# Design review: a helical minibinder against the colicin D C-terminal domain

Target, Colicin D C-terminal domain-containing protein: MNTTYPQKLVTFYKLESPDIHRGVWANYDKNGNFINLTNYYGKELILLEQDRVNIDGKIWVCKESFR

Starting design, a 91-residue minibinder and the first baseline: LPQLFNLANQPLTPQYHVEIVKMLKSMRSNKKVRKFLKKNPKDARLVRKLRRAAKNRDSKRAKRLIRKIRKSKFAKFLMKNKNKLPDGPPD

The two are predicted to dock like this:
Amino acid sequence: MNTTYPQKLVTFYKLESPDIHRGVWANYDKNGNFINLTNYYGKELILLEQDRVNIDGKIWVCKESFR
Amino acid sequence: LPQLFNLANQPLTPQYHVEIVKMLKSMRSNKKVRKFLKKNPKDARLVRKLRRAAKNRDSKRAKRLIRKIRKSKFAKFLMKNKNKLPDGPPD
Repeated sequence: MNTTYPQKLVTFYKLESPDIHRGVWANYDKNGNFINLTNYYGKELILLEQDRVNIDGKIWVCKESFR
Repeated sequence: LPQLFNLANQPLTPQYHVEIVKMLKSMRSNKKVRKFLKKNPKDARLVRKLRRAAKNRDSKRAKRLIRKIRKSKFAKFLMKNKNKLPDGPPD
């Protein structure tokens, strides 16, 4: 029996310098549906184009899409 | 609330251990976090132990330390200040 966890830590890459990366929390419901992204401190991030966030004026991109 | 604390309820893969170390390093580079930990050495010790446990991929110890941190003044500090801290980690 597989267990679905309510969150996972995903990697985002800085658009201007993809060698620079960071962790972002991806939160899911009990059925595995995506809810939102949050930063290290738990602040909700605004998802752009299903795979991007703006953090402190810079765009970060994930290799996964969320929706 | 800080998603770090929910990791105590999940299996910790090697990738999660790496990300825990990165997240803790990022938190400790923040000016407000450094000031809090300097004033609260017991909490600073817990954070250092968690970083060490994660570096060693010691999942049982990391989970125990996450549970202790969840009940600590550091957790209250993070919850109170999450919207006031800079967005994203410092380098």

Every structure and every outcome below was computed by structure prediction; none was measured in an assay.

Trial 1. The combined Gln3Met, Asn6Gln and Pro86Lys change is predicted to help binding, and all three replacements were carried into the new baseline. Gln3, in the binder's first helix, had touched the target's Gln7, Trp25 and Asn27, with a backbone hydrogen bond to Gln7 and a side-chain one to Asn27. Met3 lay instead against Leu9, Val24, Trp25 and Tyr40, and its backbone bonded to that of Tyr40. Gln6, in the same helix, settled against Trp25, where Asn6 had only grazed Gln7. In a loop near the binder's C-terminus, Pro86 had brushed Tyr41, while Lys86 sat beside Asp56. A likely reason is that nonpolar methionine suits this largely nonpolar patch better than glutamine, though the three replacements were not separated.

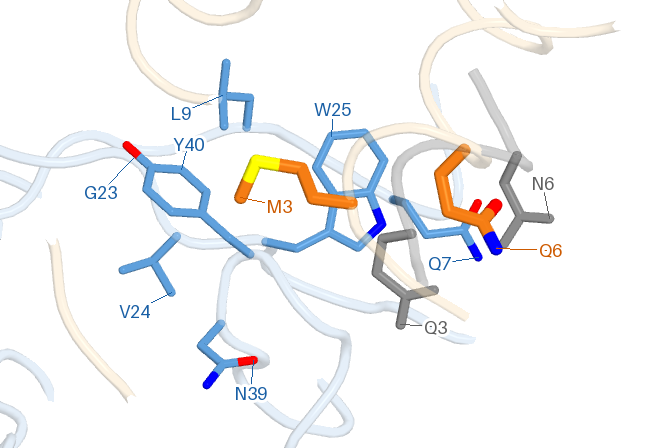
Close-up of Gln3Met and Asn6Gln, with old side chains gray, new ones orange, and the target's Gln7, Leu9, Gly23, Val24, Trp25, Asn39 and Tyr40 blue. Here and below, any dashes link polar atoms that lie close in one sampled model; the text counts only contacts that most of the models share.

Trial 2. When Leu1His and Gln10Tyr are introduced, the complex with the target is predicted to be far weaker, so the baseline stood. Both residues lie in loops flanking the first helix. Leu1 had made slight contact with the target's Tyr41 and Gly42, and Gln10 with Gln7 and Trp25. The model could not place the variant reliably, so no new contacts can be read for His1 or Tyr10. The old contacts were too light to explain so large a loss, and the pair does not show which replacement mattered more.

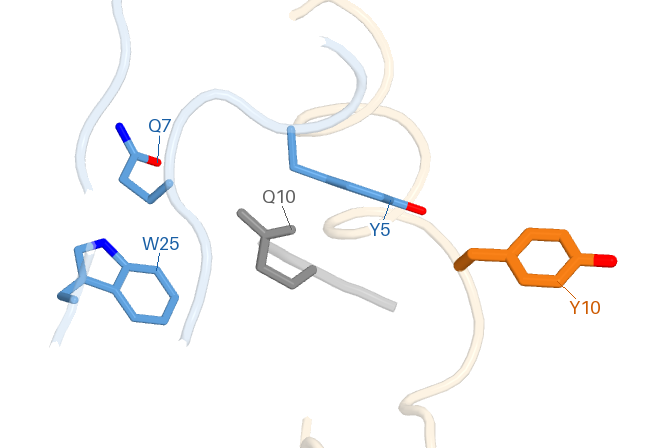
Close-up of Gln10Tyr, the variant laid onto the earlier design's pose, with the target's Tyr5, Gln7 and Trp25.

Trial 3. Gln15Glu with Tyr16Met is likely, relative to the baseline, beneficial for binding the target, and both replacements were carried forward. These neighbors open the binder's second helix. Gln15 had skimmed the target's Thr11, and Glu15 skimmed Leu9 instead. Tyr16 had rested fully against Leu9, and Met16 touched it only lightly. The direct contacts therefore did not grow. The gain appeared one turn along the helix, where the binder's unchanged Glu19 now met Arg22. Attraction between those opposite charges may have contributed, but the trial cannot say which replacement brought it about.

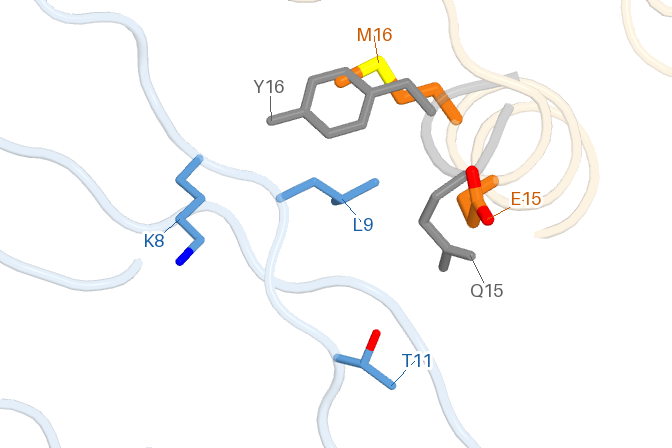
Close-up of Tyr16Met and Gln15Glu, with the target's Lys8, Leu9 and Thr11.

Trial 4. Ser26Asp — predicted call: much worse, and the baseline was kept. Ser26 sits in the middle of the binder's second helix, against the ring of the target's Tyr40. With aspartate there, the model found no pose it could trust, so the new side chain's surroundings are unknown. This was a single replacement, so the large predicted loss belongs to it alone. The probable cause is the negative charge, which is costly to hold against an aromatic ring where a small, neutral side chain had fitted.

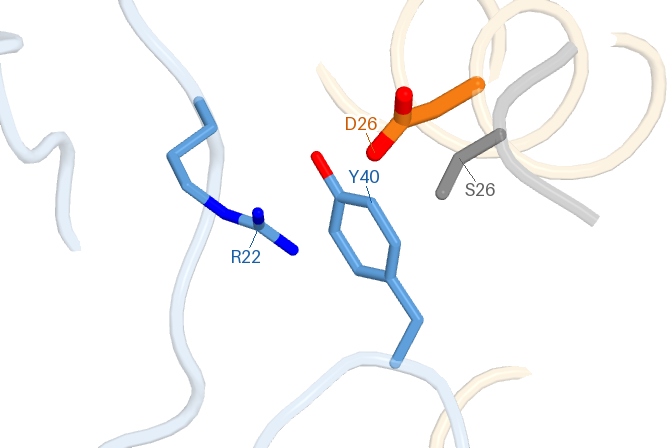
Close-up of Ser26Asp, with the target's Arg22 and Tyr40.

Trial 5. The short version for Met3Phe with Gln6Asn: likely much worse binding. The baseline did not change. Met3 had been lying against the target's Leu9, Val24, Trp25 and Tyr40, with its backbone bonded to that of Tyr40, while Gln6 covered Gln7 and Trp25. The variant had no dependable predicted placement, so the fate of those contacts cannot be followed. Asparagine is shorter than glutamine and may not have reached as far, while phenylalanine exchanges a flexible chain for a rigid ring. Either could have done the damage.

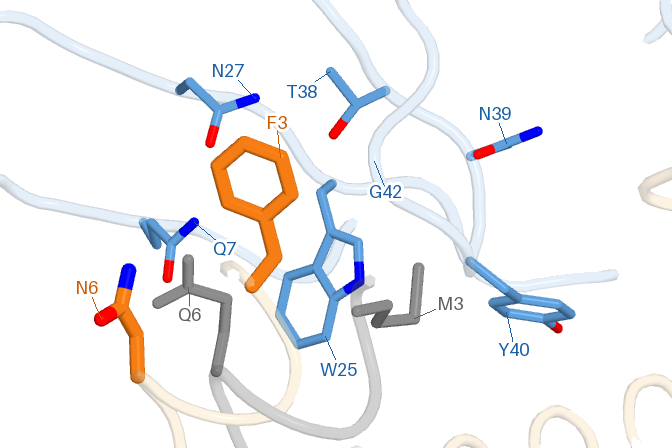
Close-up of Met3Phe and Gln6Asn, with the target's Gln7, Trp25, Asn27, Thr38, Asn39, Tyr40 and Gly42.

Trial 6. The Met3Leu and Leu7Asp variant's predicted binding to the target falls far below the baseline, which remained in place. Both positions face the target from the first helix: Met3 against Leu9, Val24, Trp25 and Tyr40, and Leu7 against Trp25. Again the model settled on no reliable arrangement, leaving no new contacts to compare. The likelier culprit is aspartate, which puts a charge where a nonpolar side chain had met the large ring of Trp25. Leucine at position 3 is a milder replacement, but it was not tried alone and cannot be cleared.

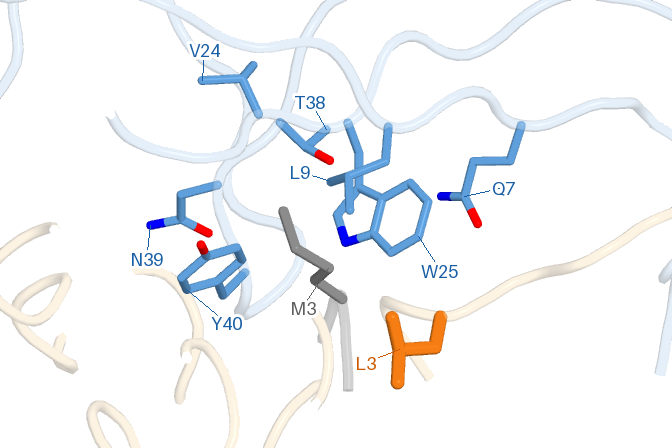
Close-up of Met3Leu, with the target's Gln7, Leu9, Val24, Trp25, Thr38, Asn39 and Tyr40.

Trial 7. The Gln6Glu, Leu78Met and Leu85Asp change is predicted to hurt binding badly, so none of it was kept. Gln6 had touched the target's Gln7 and Trp25 from the first helix. Leu78, in the last helix, and Leu85, in the loop after it, had both rested on Tyr41. The variant's position on the target was too uncertain to show what replaced these contacts. Two of the three replacements introduced a negative charge beside an aromatic residue, a plausible source of the loss, although their separate effects are unknown.

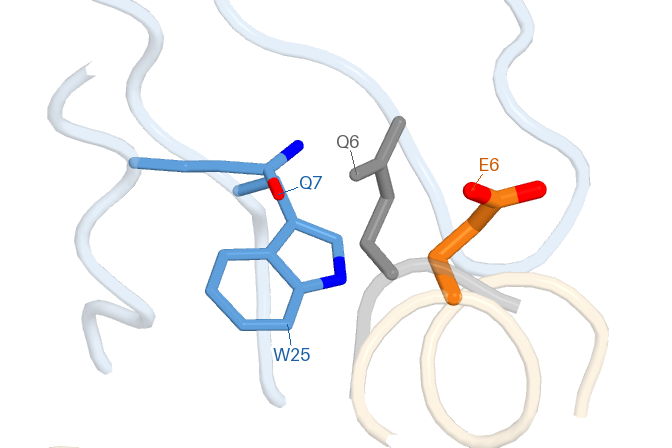
Close-up of Gln6Glu, with the target's Gln7 and Trp25.

Trial 8. When Glu19Ala and Ser26Gly are introduced, the complex with the target is predicted to be weaker, and the baseline was retained. Glu19, in the second helix, had touched Leu9, Arg22, Gly23 and Tyr40, and its side chain had hydrogen-bonded to Tyr40 and to the backbone of Gly23. Ala19 kept only Leu9. Gly26 merely grazed Tyr40 and Tyr41. Elsewhere Met3 lost Leu9, Val24 and Tyr40, while Met23 gained Trp25, Pro90 gained Ile20 and Asp91 formed a backbone-to-backbone bond with His21. Those gains evidently did not compensate. The loss of glutamate's charge and hydrogen bonds is the probable main cost, though Ser26Gly may have added to it.

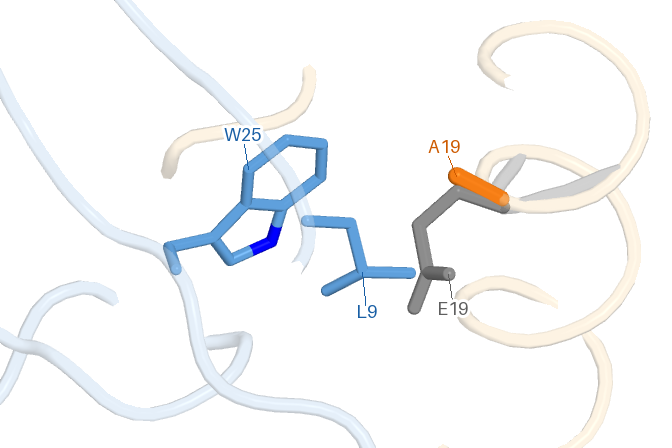
Close-up of Glu19Ala, the old binder laid onto the new pose, with the target's Leu9 and Trp25.

Trial 9. Met23Ile with Ser26Tyr is likely, relative to the baseline, detrimental to binding the target, and neither replacement was adopted. Both sit in the second helix facing Tyr40. Ile23 kept the contact that Met23 had made with that ring, but Tyr26 had no lasting contact with the target. The whole binder shifted in the predicted complex. Glu19 and Pro90 both lost Arg22, and Leu78 lost Tyr41. Tyrosine is much larger than serine, so crowding at position 26 may have forced the shift, but the paired replacement leaves that open.

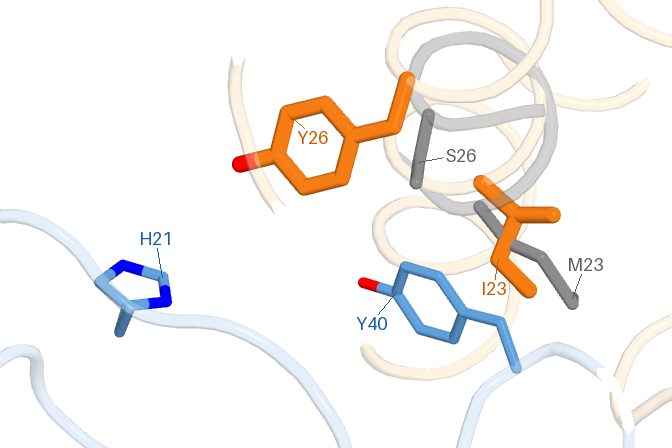
Close-up of Ser26Tyr and Met23Ile, with the target's His21 and Tyr40.

Trial 10. Leu7Met — predicted call: much better, and Met7 joined the baseline. Leu7 had met the target's Trp25 from the first helix; Met7 touched both Trp25 and Leu9. Nearby, the side chain of Gln6 formed a hydrogen bond with Asn27, and that of Gln10 bonded to the backbone of Gln7 while also resting on Trp25. In exchange, Met3 lost Leu9 and Pro90 lost Tyr40. As the only replacement, Leu7Met accounts for the whole predicted gain. Methionine's longer, flexible nonpolar chain probably let it span both residues.

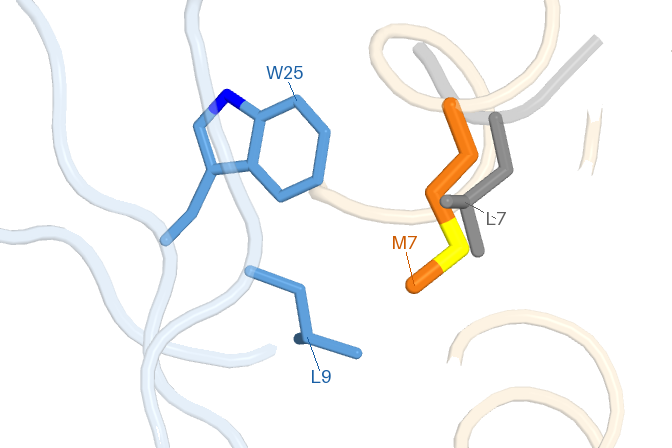
Close-up of Leu7Met, with the target's Leu9 and Trp25.

Trial 11. The short version for Lys82Gly: likely no change, so the baseline kept Lys82. This residue lies in the binder's last helix, where the lysine had rested against the target's Tyr41 and Gly42. Glycine, which has no side chain to extend, only skimmed Tyr41. Losing that contact without a clear predicted penalty suggests that the lysine had been contributing little.

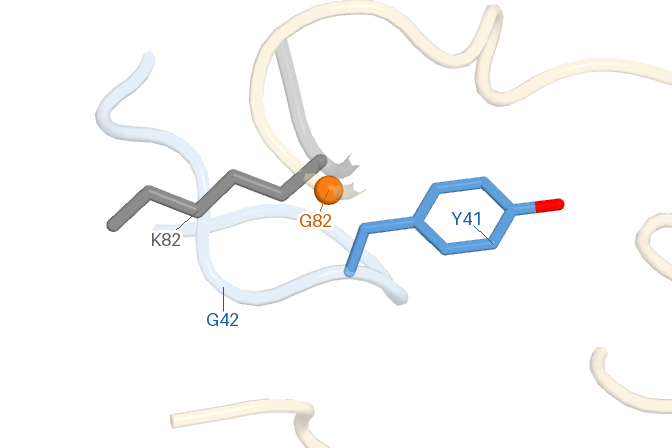
Close-up of Lys82Gly, with the target's Tyr41 and Gly42.

Trial 12. The Pro2Trp, Gln6Ser and Lys86His variant's predicted binding to the target falls far short of the baseline, which was left as it was. Pro2, just before the first helix, had sat on Tyr41. Gln6 had touched Trp25 and hydrogen-bonded to Asn27, and Lys86 had lain beside Asp56. The model offered no trustworthy pose for the variant, so those contacts cannot be traced. Serine is too short to reach as glutamine does, which may be part of the cause, but three simultaneous replacements leave the blame undivided.

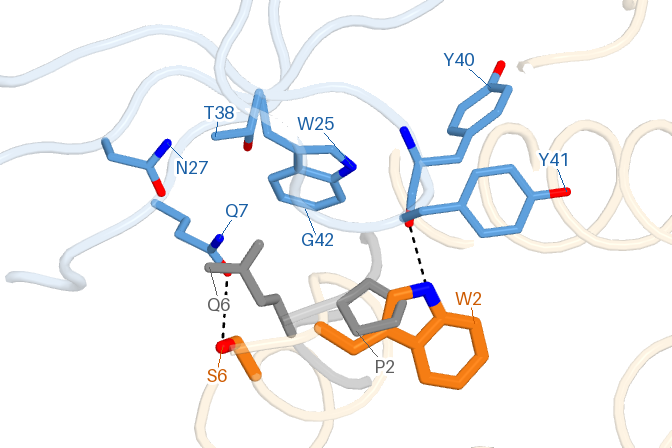
Close-up of Pro2Trp and Gln6Ser, with the target's Gln7, Trp25, Asn27, Thr38, Tyr40, Tyr41 and Gly42.

Trial 13. The Pro2Ala change is predicted to hurt binding severely, and Pro2 stayed in the baseline. The proline had rested against Tyr41 of the target; with alanine, the predicted placement was too unsure to reveal any contact. Here position 2 was tested alone, so the loss is its own. Proline restricts the backbone in a way alanine does not, and that stiffness ahead of the first helix may matter as much as the contact with Tyr41.

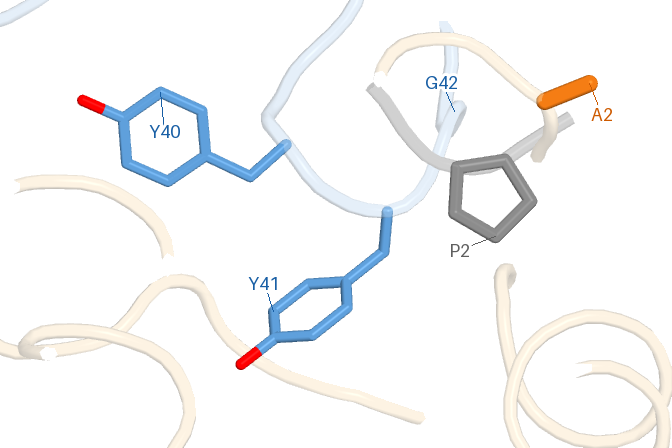
Close-up of Pro2Ala, with the target's Tyr40, Tyr41 and Gly42.

Trial 14. When Ser59Ala is introduced, the complex with the target is predicted to be no different, and the baseline kept its serine. Residue 59 lies in the fifth helix, and neither side chain had a lasting contact with the target. A small replacement away from the interface would be expected to have little effect, and that is what was computed.

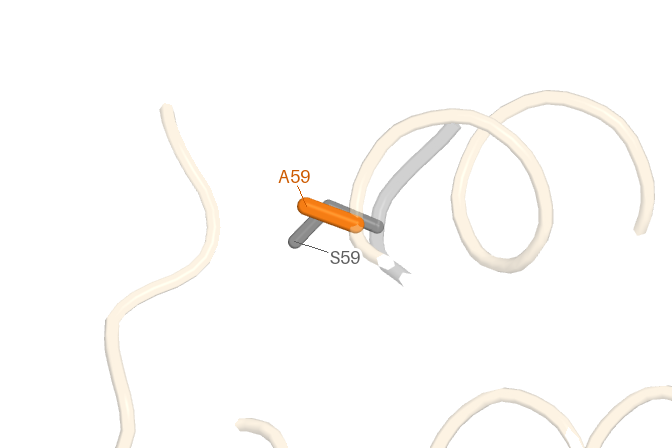
Close-up of Ser59Ala, where no target residue is close enough to be drawn.

Trial 15. Pro2Ile with Asn83Glu is likely, relative to the baseline, strongly detrimental to binding the target, and both were dropped. Ile2 still rested on Tyr41 as Pro2 had, and Glu83, in the last helix, grazed Lys43 just as Asn83 had. The direct contacts therefore do not explain the result. Losses appeared elsewhere: Gln6 gave up its hydrogen bond to Asn27, Met7 its contact with Leu9, and Met16 its contact with Trp25. Isoleucine also lacks proline's backbone restraint, a possible common thread with the alanine result, although Asn83Glu clouds the comparison.

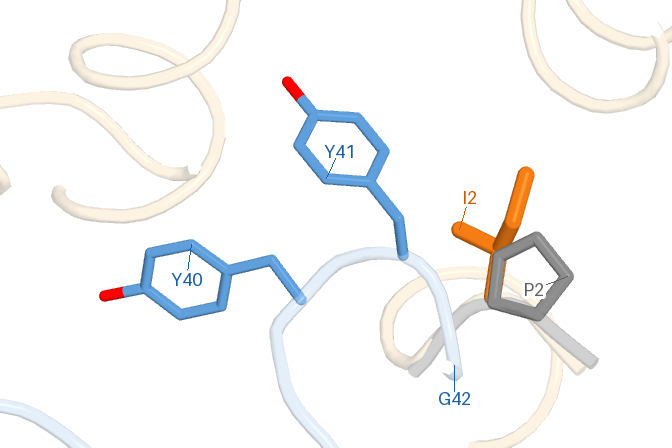
Close-up of Pro2Ile, with the target's Tyr40, Tyr41 and Gly42.

Trial 16. Asn30Gln with Lys82Gly — predicted call: better, and both replacements entered the baseline. Asn30, in the loop after the second helix, had only brushed Tyr41; Gln30 formed a hydrogen bond with it. Gly82 again just grazed Tyr41. Met16 gained Leu9, and the backbone of Lys86 bonded to Tyr41, while Gln6 lost its bond to Asn27, Met7 lost Leu9 and Ser26 lost Tyr40. Since Lys82Gly alone had made no clear difference on this same baseline, the gain points to Gln30, whose longer side chain probably reached Tyr41, or to the two acting together.

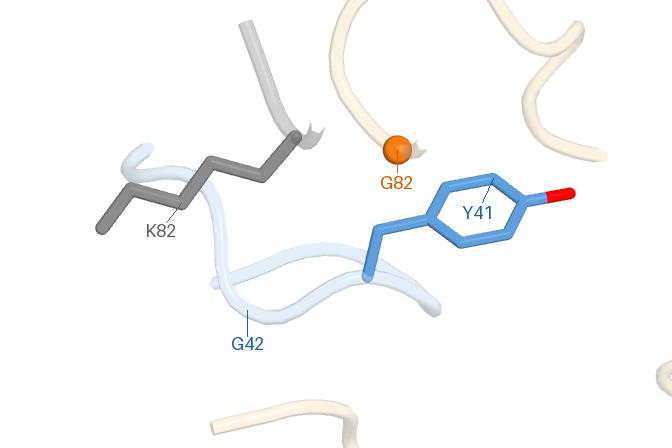
Close-up of Lys82Gly, with the target's Tyr41 and Gly42.

Trial 17. The short version for Met3Phe, Leu4Pro and Gln6Asn: likely much worse binding, so the baseline stood. Met3 had covered Val24, Trp25 and Tyr40 and shared a backbone-to-backbone bond with Tyr40; Phe3 only skimmed Tyr40. Pro4 grazed Trp25 where Leu4 had grazed Tyr40. Gln6 lost its contact and hydrogen bond with Trp25, and Asn6 met Thr4 instead. Pro2 also lost Tyr41, and Gln10 its bond to the backbone of Gln7, while Leu78 gained Tyr41. Proline within a helix tends to disrupt it, which may explain the broad losses, but the other two replacements could share the blame.

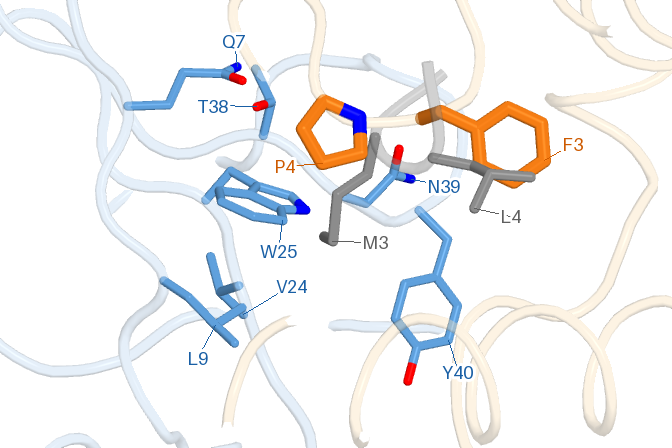
Close-up of Met3Phe and Leu4Pro, with the target's Gln7, Leu9, Val24, Trp25, Thr38, Asn39 and Tyr40.

Trial 18. The Leu4Tyr and Met7Phe variant's predicted binding to the target falls far below the baseline, and neither replacement was kept. Tyr4 grazed Tyr40 as Leu4 had, and Phe7 still rested on Trp25 as Met7 had. The damage showed in their neighbors: Met3 lost Val24 and its backbone bond with Tyr40, and Gln6 lost its hydrogen bond to Trp25. A new bond from the backbone of Gly88 to Asp56 did not make up for this. Two bulky rings in one short helix may have disturbed how it sat, but the pair cannot be divided.

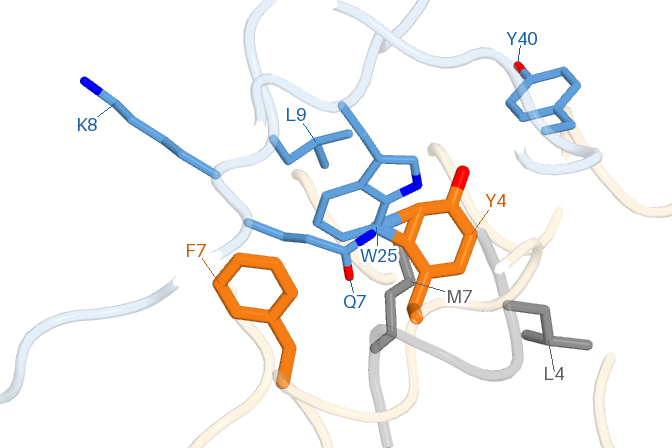
Close-up of Met7Phe and Leu4Tyr, with the target's Gln7, Lys8, Leu9, Trp25 and Tyr40.

The overall best is the baseline set in trial 16, which is predicted to bind far better than the starting design. It carries Gln3Met, Asn6Gln, Leu7Met, Gln15Glu, Tyr16Met, Asn30Gln, Lys82Gly and Pro86Lys.

Final design: LPMLFQMANQPLTPEMHVEIVKMLKSMRSQKKVRKFLKKNPKDARLVRKLRRAAKNRDSKRAKRLIRKIRKSKFAKFLMKNGNKLKDGPPD

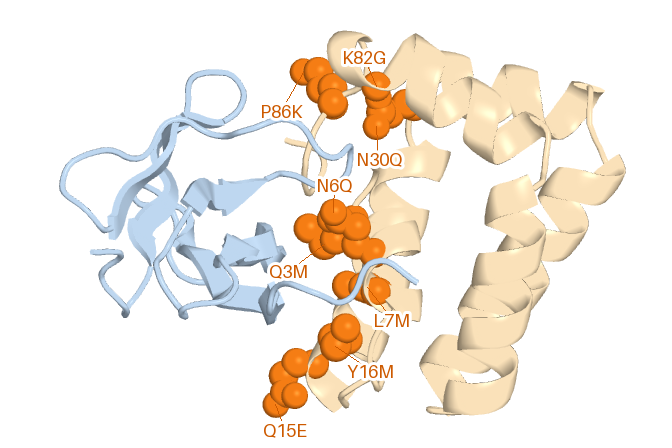
The whole final complex, with the target pale blue, the binder pale orange, and the side chains that differ from the start shown as orange spheres.

What this target appears to want is a flexible, nonpolar first helix over Trp25 and its neighbors. The predictions favor methionine at positions 3 and 7. At 7 the advantage over leucine was isolated; at 3, phenylalanine and leucine failed only in company. Position 6 favors glutamine, which is neutral and long enough to reach Trp25; asparagine, glutamate and serine all came with large losses, though never alone. Just ahead of that helix, proline at 2 looks hard to replace, since alanine alone was costly and tryptophan and isoleucine fared no better in combinations.

In the second helix, glutamate at 19 is favored for its contacts with Arg22, Gly23 and Tyr40, and a small, neutral serine at 26 beside Tyr40. Aspartate at 26 was clearly harmful by itself, while glycine and tyrosine were tested only in pairs that lost. Glutamine at 30 is favored for its hydrogen bond to Tyr41. Position 82 tolerates glycine. Asp87 was never varied, but its predicted salt bridge with Arg22 and hydrogen bond to Asn39 are reasons to leave it alone.

The predictions advise against placing new negative charges beside Trp25, Tyr40 or Tyr41, against bulky rings in the first helix, and against proline within it. Only the aspartate at 26 was tested singly among these, so the rest remain cautions, not rules.